# Antibody Fv variants against the InsJ-like helix-turn-helix protein

The starting design was an antibody Fv modelled against the insertion element IS150 protein InsJ-like helix-turn-helix domain-containing protein from Peptoniphilaceae. All structures and binding effects were computed rather than measured.

Target sequence: MTKYSTEFKMKVVKEYLKGNMGYINLAKKYNISNESVVRRWVNAFKIQGYDGLKVSRKNKKYSLDFKLTCT

Starting design: VH: EVQLLESGGGLVQPGGSLRLSCAASGFLSENDILSWVRQAPGKGLEWVSSILVIGPVTRYADSVKGRFTISRDNSKNTLYLQMNSLRAEDTAVYYCARIHIGGRKGPRSDDVWGQGTTVTVSS VL: QAVLTQPASLSASPGASASLTCTLRSGISVGGYHIIWYQQKPGSPPQYLLRYYSDSLKQQGSGVPSRFSGSKDASANAGILLISGLQSEDEADYYCMIRDIIALVFGGGTKLTVL

Predicted structure:
Amino acid sequence: MTKYSTEFKMKVVKEYLKGNMGYINLAKKYNISNESVVRRWVNAFKIQGYDGLKVSRKNKKYSLDFKLTCT
Amino acid sequence: EVQLLESGGGLVQPGGSLRLSCAASGFLSENDILSWVRQAPGKGLEWVSSILVIGPVTRYADSVKGRFTISRDNSKNTLYLQMNSLRAEDTAVYYCARIHIGGRKGPRSDDVWGQGTTVTVSS
Amino acid sequence: QAVLTQPASLSASPGASASLTCTLRSGISVGGYHIIWYQQKPGSPPQYLLRYYSDSLKQQGSGVPSRFSGSKDASANAGILLISGLQSEDEADYYCMIRDIIALVFGGGTKLTVL
Repeated sequence: MTKYSTEFKMKVVKEYLKGNMGYINLAKKYNISNESVVRRWVNAFKIQGYDGLKVSRKNKKYSLDFKLTCT
Repeated sequence: EVQLLESGGGLVQPGGSLRLSCAASGFLSENDILSWVRQAPGKGLEWVSSILVIGPVTRYADSVKGRFTISRDNSKNTLYLQMNSLRAEDTAVYYCARIHIGGRKGPRSDDVWGQGTTVTVSS
Repeated sequence: QAVLTQPASLSASPGASASLTCTLRSGISVGGYHIIWYQQKPGSPPQYLLRYYSDSLKQQGSGVPSRFSGSKDASANAGILLISGLQSEDEADYYCMIRDIIALVFGGGTKLTVL
């Protein structure tokens, strides 16, 4: 079971993409254990959109063209 | 430093299709956004669609969803807008823009606009 | 209700200052956004002027004179573009913009007349 809901991850990613706060300060603001967690969420969103923030049951294959039709 | 040049505008009948191109020269960073923004004659700026430079994340204005598709060819550093099922209200000058996310200073942080390409949808 | 509201027109005299407002709708706080400003003259594309988040996080466009500056009025929930020492070439349309992730939201624009 994940510590964080998809909706919470999306909230944090949206705040990062506003461009006013970096990974470290976001992790501090939301009491997230490590800035690398926030970085992974942001990168997952960039590659897979909202679906990248959902719980994954298998290894992902990275592809820039894979998620063109996401929201 | 970044320069944008739109092409592909023209006169088209309602229901027709048109593909716009935006050639980018210069450096695009991973946190840049490429956007299409249009302006109907005598009207203000209206956002059409955006794509994040890295990855396939896209958004569309409600007025164009299902009819327009934004895409990017990284090998040619070119942004596209495929416009289908065109309507009279799509008549506008279409601008390509690069929007910088973040608070970085310096010339690379300027928002940049192309000169525009005119689309006229008329019977 | 529009997300960003700008007055349709504003007039000011040469040498004076103009204060152009960009008001966010109720429920959206100006404090959470970079407010981006563009100038557009007839027949030309928009030109980037500046963006303002706070005094410590702002950026002036390349070649944009220092007499253009950004600020926020929190009590009015508005972004402000101040143009001091108005010159005739400042006569133009001015648009504000904010982002919702990668979606752009423009104000309706203000036509500034210098007379």

Residues are numbered sequentially along the heavy chain (HC) and light chain (LC). In the starting model, the second HC binding loop (CDR-H2) lay against target F45, K46 and I47, while HC N31 hydrogen-bonded to target K46 and HC I101 rested on target L17. The LC covered target K14 and the helix end and loop from L17 to N20.

## HC I101H + LC I101A

Predicted affinity decreased with HC I101H + LC I101A. The isoleucines had rested on target L17 and K14, respectively, and the mutant could not be placed reliably. Loss of nonpolar surface was a plausible cause, but the two effects could not be separated.

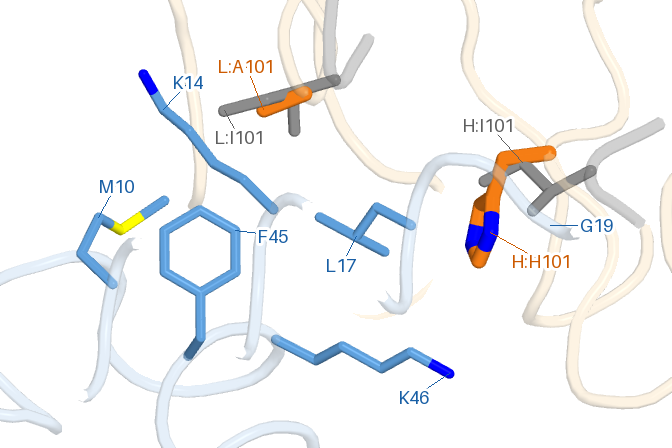
HC I101H and LC I101A with target residues including K14 and L17; old side chains are gray, new ones orange and target residues blue. In every panel, a dashed line is a polar contact in that particular model; the text goes by what most predictions agree on, which may be fewer bonds.

## HC K105Y

HC K105Y left predicted affinity essentially unchanged and was not kept. The lysine had no stable partner, whereas the tyrosine met target I24 in a shifted pose. The added contact brought no net benefit.

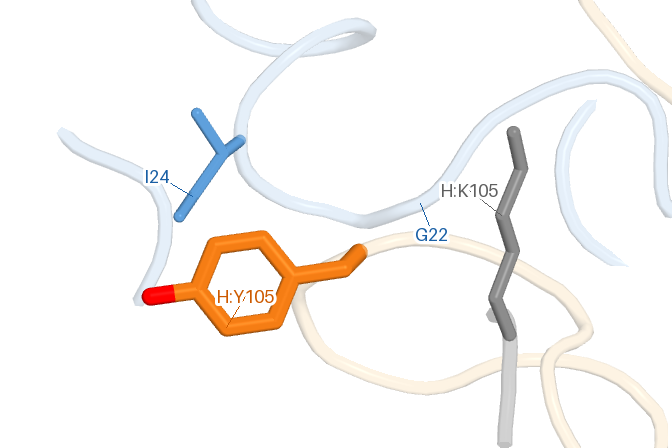
HC K105Y with target G22 and I24, the old binder overlaid on the new pose.

## LC I101L

The calculation was indifferent to LC I101L, so isoleucine stayed. Leucine preserved the contact with target K14 and also reached M10 and L17, suggesting that either branched hydrophobic residue suited this helix face.

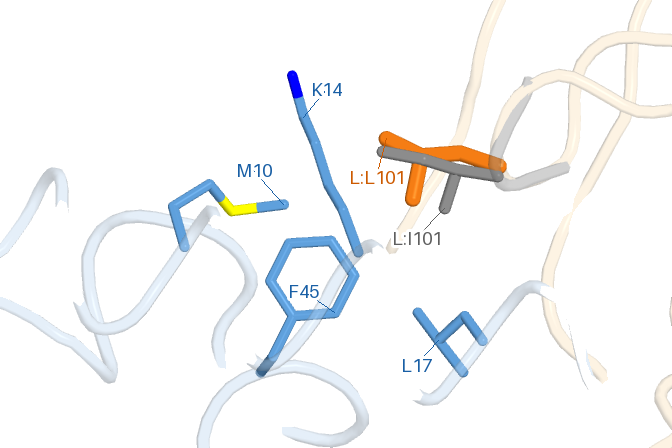
LC I101L with target M10, K14, L17 and F45.

## LC R99G

LC R99G was disfavored by the calculation. The arginine had hydrogen-bonded to the backbone of target L17 and K18, and the mutant gave no dependable binding geometry. Glycine probably left this site unfilled and may have loosened CDR-L3.

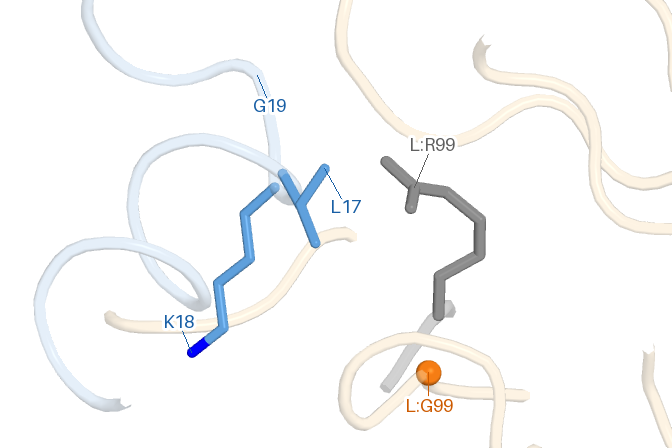
LC R99G with target L17, K18 and G19.

## HC T58L

With HC T58L, predicted affinity stayed about level, and the parent sequence was retained. Neither threonine nor leucine engaged the target consistently, so the extra hydrophobic surface apparently went unused.

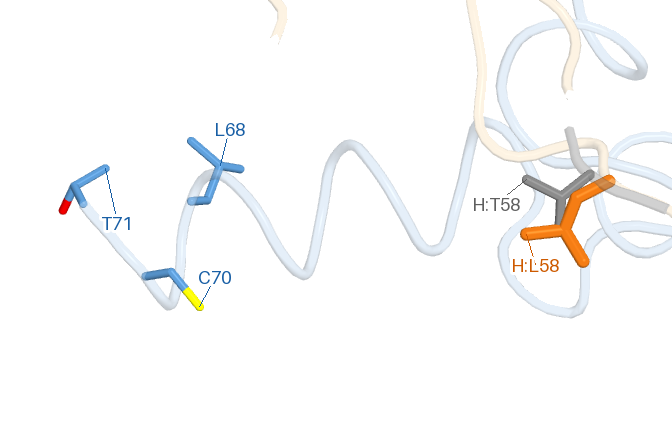
HC T58L with target L68, C70 and T71.

## HC L52F

HC L52F produced a large increase in predicted affinity and entered the parent sequence. Leucine at this CDR-H2 position had touched only target K46, while phenylalanine spanned L17, F45 and K46. The ring probably fitted a nonpolar patch formed by the two hydrophobic residues and the lysine's aliphatic stem.

The pose also shifted. HC E30 gained a salt bridge to target R39 and a hydrogen bond from its backbone to target K46, and HC N31 switched its hydrogen bond from target K46 to Y16. HC V57 lost contact with target F45, as did HC I101 with target L17.

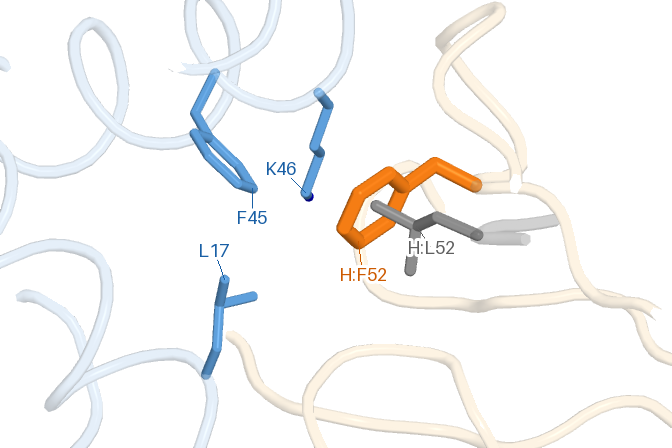
HC L52F with target L17, F45 and K46.

## HC I54T + LC H34N

The calculation favored HC I54T + LC H34N, and both changes were carried forward. HC I54 had lain against target N43 and K46, whereas threonine hydrogen-bonded to K46. In CDR-L1, asparagine kept the histidine's packing and hydrogen bond at target G19 but not its bond to N20.

Elsewhere, LC I101 gained contacts with target K14 and F45, while hydrogen bonds from HC N31 to target Y23 and from LC Y53 to target N20 disappeared. Small polar residues may have suited both sites, but this mutant isolated neither.

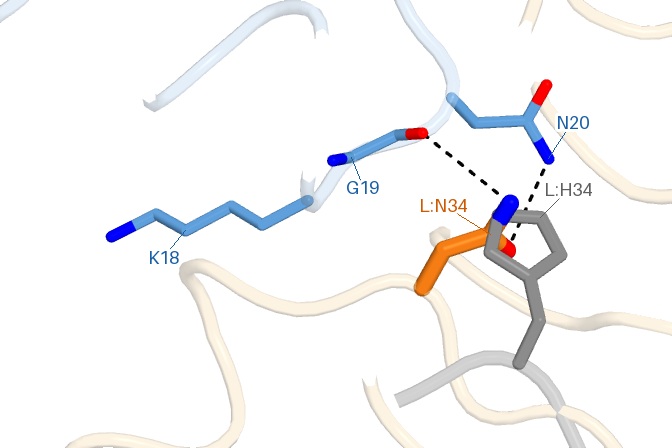
LC H34N with target K18, G19 and N20.

## LC N34D

LC N34D lowered predicted affinity. Asparagine had hydrogen-bonded to the backbone of target G19, but aspartate only grazed K18 and N20. Although similar in size, aspartate is charged and lacks the amide donor that a backbone carbonyl needs, which probably explained the loss. A new hydrogen bond from HC R104 to target N20 did not compensate.

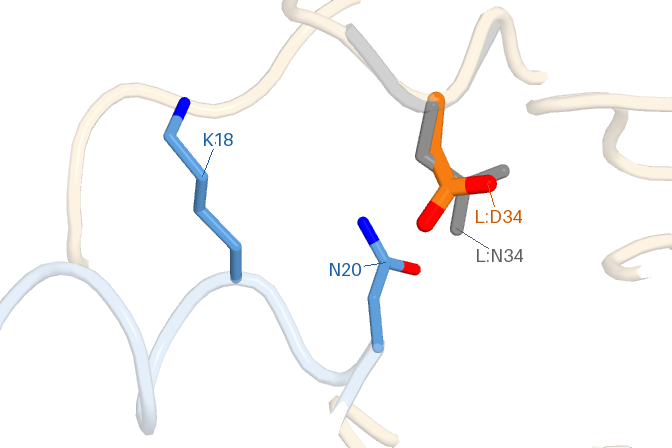
LC N34D with target K18 and N20, the old binder overlaid on the new pose.

## HC G55F

Predicted affinity fell sharply with HC G55F. Glycine had only skimmed target K46 and I47, and phenylalanine packed against both, but the pose moved. HC E30 and HC V57 lost the hydrogen bonds from their backbones to target K46, and HC F52 left target F45. These losses apparently outweighed the new packing and a new salt bridge between HC E30 and target K46.

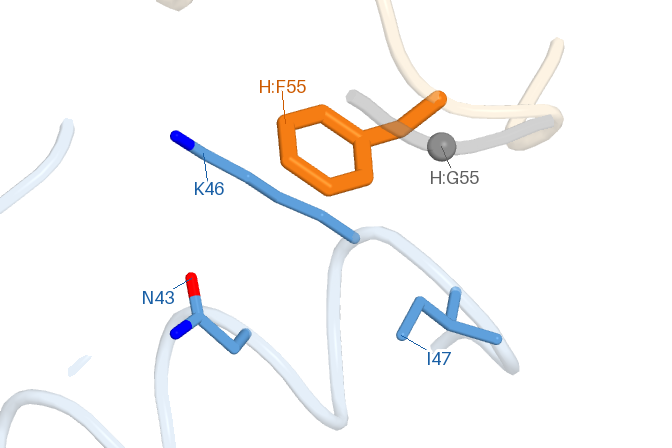
HC G55F with target N43, K46 and I47.

## HC G55Y

HC G55Y was strongly disfavored by the calculation. In an altered pose, tyrosine lay against target K14 and K18 and hydrogen-bonded to K18, away from the glycine's neighbors K46 and I47. The backbones of HC E30 and HC V57 again lost their bonds to target K46, suggesting that the parent geometry had no room for a ring here.

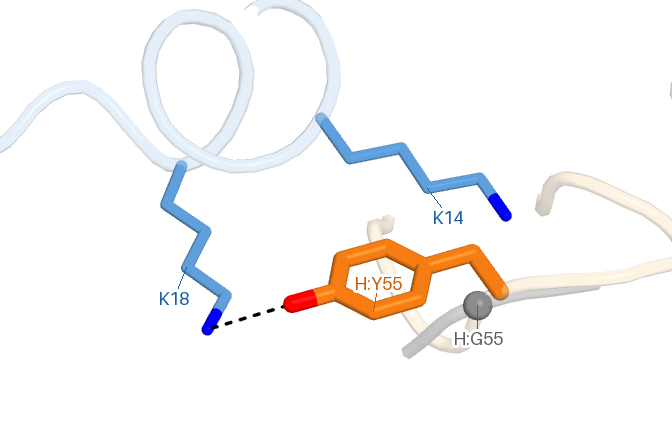
HC G55Y with target K14 and K18, the old binder overlaid on the new pose.

## HC F52Y + HC G106E

The mutant HC F52Y + HC G106E showed a large decrease in predicted affinity. Tyrosine kept the phenylalanine's contacts with target L17 and K46 but lost F45. HC G106 had brushed target M21 and G22, and glutamate found no lasting partner. The pose shifted, breaking the backbone bond between HC V57 and target K46. A hydroxyl in the nonpolar patch or a charged side chain in CDR-H3 could each have been responsible.

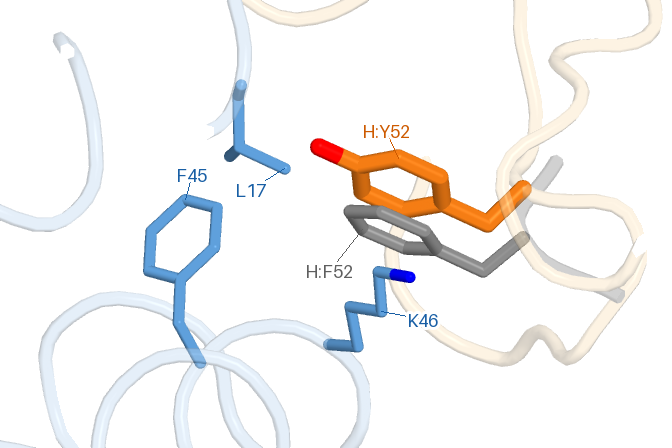
HC F52Y with target L17, F45 and K46.

## HC T54I + LC L57I

HC T54I + LC L57I reduced predicted affinity. Restoring isoleucine at HC 54 replaced the hydrogen bond to target K46 with a marginal contact, while either residue at LC 57 rested on target N20. The lost bond was the likelier cause, although a contribution from the LC change could not be excluded.

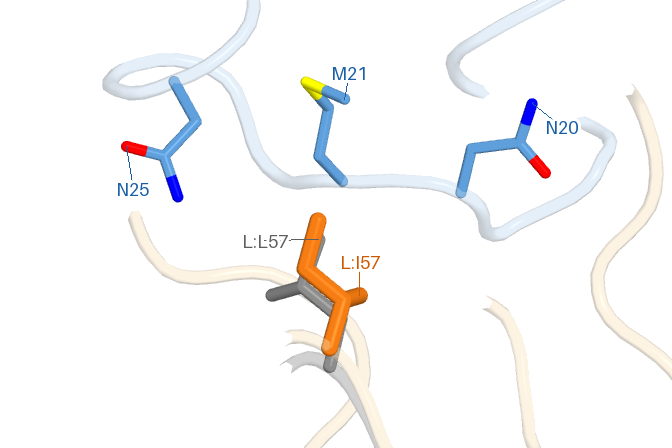
LC L57I with target N20, M21 and N25.

## HC I101W + HC G103H

The calculation disfavored HC I101W + HC G103H. Isoleucine had made only light contact with target Y16 and L17, and tryptophan packed against L17 and K46. The backbone of HC G103 had hydrogen-bonded to target Y16 and the Y23 backbone; histidine instead bonded to the target G19 backbone and touched N20. The added bulk may have kept the CDR-H3 main chain from approaching closely.

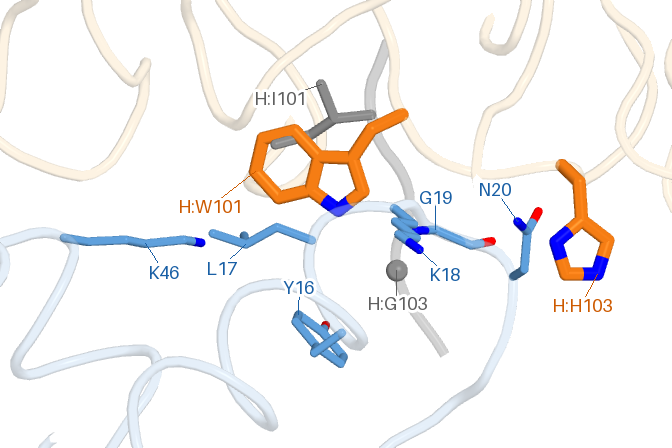
HC I101W and HC G103H with target residues including Y16, L17, G19, N20 and K46, the old binder overlaid on the new pose.

## LC R99L

Predicted affinity increased with LC R99L, which joined the parent sequence. The arginine's hydrogen bond to the target L17 backbone gave way to leucine packing against K18. Leucine probably covered the lysine's aliphatic stem while removing a positive charge beside it. Together with the earlier glycine mutant, this suggested that removing the charge helped only if the site stayed filled.

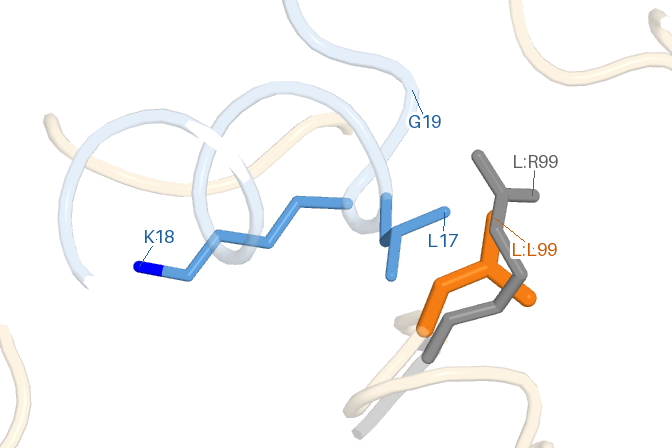
LC R99L with target L17, K18 and G19.

## LC Y33H + LC L99I

LC Y33H + LC L99I caused a steep drop in predicted affinity. Both positions contacted target K18 before and after, so their own contacts did not explain the result. Nearby, the backbones of LC G32 and LC N34 lost hydrogen bonds to target N20, while new bonds linked the LC G32 backbone to target K18 and HC N31 to target Y16. Either change may have unsettled CDR-L1.

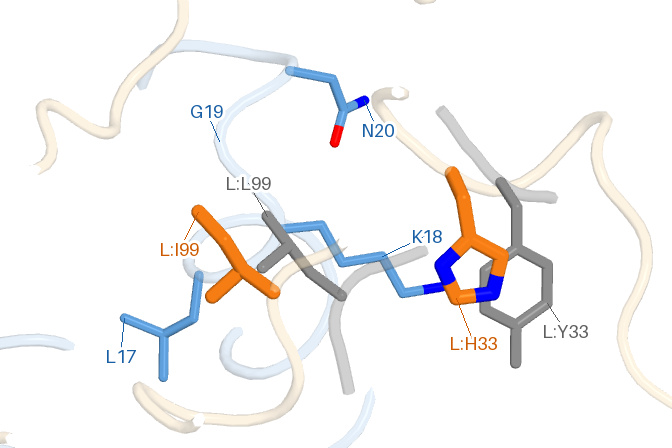
LC Y33H and LC L99I with target L17, K18, G19 and N20.

## HC P107A + LC L99N

HC P107A + LC L99N was heavily disfavored by the calculation. Proline had rested on target G19 and leucine on K18, and neither replacement held a contact. The salt bridge from HC E30 to target R39 also disappeared, along with the bond from HC T54 to target K46 and the packing of HC I101 on target Y16. New contacts by HC N31 and HC V57 did not offset this. Nonpolar coverage of the helix end probably mattered, though the share of each change was unknown.

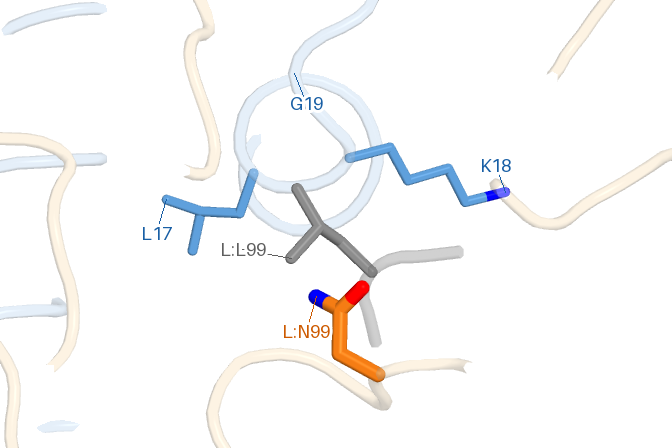
LC L99N with target L17, K18 and G19.

## HC G55K + LC Y33F

With HC G55K + LC Y33F, predicted affinity decreased greatly. Lysine lost the glycine's faint contact with target K46 and I47, and phenylalanine lost the tyrosine's packing on target K18. The pose moved, removing hydrogen bonds from HC T54 to target K46 and from HC G103 to target Y16 and Y23. This agreed with the other HC G55 mutants, and repulsion from target K46 may have added to it, but the LC change could also have contributed.

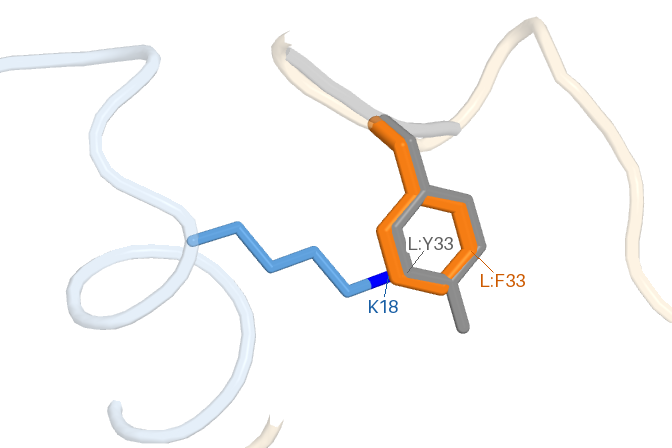
LC Y33F with target K18, the old binder overlaid on the new pose.

## HC L52F + HC I54T + LC H34N + LC R99L

The best design overall carried these four changes, and its predicted affinity was far higher than that of the starting design. Its interface was modelled with confidence.

Final design: VH: EVQLLESGGGLVQPGGSLRLSCAASGFLSENDILSWVRQAPGKGLEWVSSIFVTGPVTRYADSVKGRFTISRDNSKNTLYLQMNSLRAEDTAVYYCARIHIGGRKGPRSDDVWGQGTTVTVSS VL: QAVLTQPASLSASPGASASLTCTLRSGISVGGYNIIWYQQKPGSPPQYLLRYYSDSLKQQGSGVPSRFSGSKDASANAGILLISGLQSEDEADYYCMILDIIALVFGGGTKLTVL

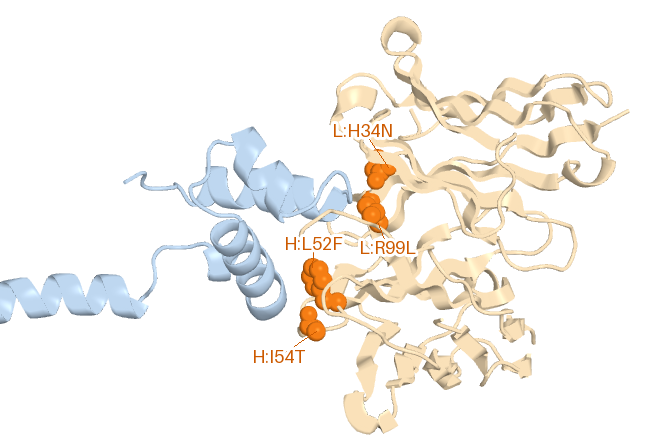
The whole final complex, with the target pale blue, the binder pale orange and side chains that differ from the start as orange spheres.

On the HC side, the predictions favored phenylalanine at HC 52 against the target patch of L17, F45 and K46. Around it, the preferred design had a small hydrogen-bonding residue at HC 54, glycine at HC 55, nonpolar packing from HC P56 and V57, and acidic HC E30 opposite target R39. In CDR-H3, HC G103 and R104 bonded through their backbones to target Y16, Y23 and I24, HC R104 paired with target E35, and HC I101 and P107 covered target Y16 and G19.

On the LC side, the predictions favored a neutral hydrogen-bond donor at LC 34 for the target G19 backbone and leucine at LC 99, alongside LC Y33, against target K18. Isoleucine and leucine served about equally at LC 101. The calculation disfavored aspartate at LC 34, glycine at LC 99 and every mutant that replaced HC G55, G103 or G106, although the last two were changed only in combination. Added bulk was best avoided wherever it came at the cost of the modelled backbone hydrogen bonds.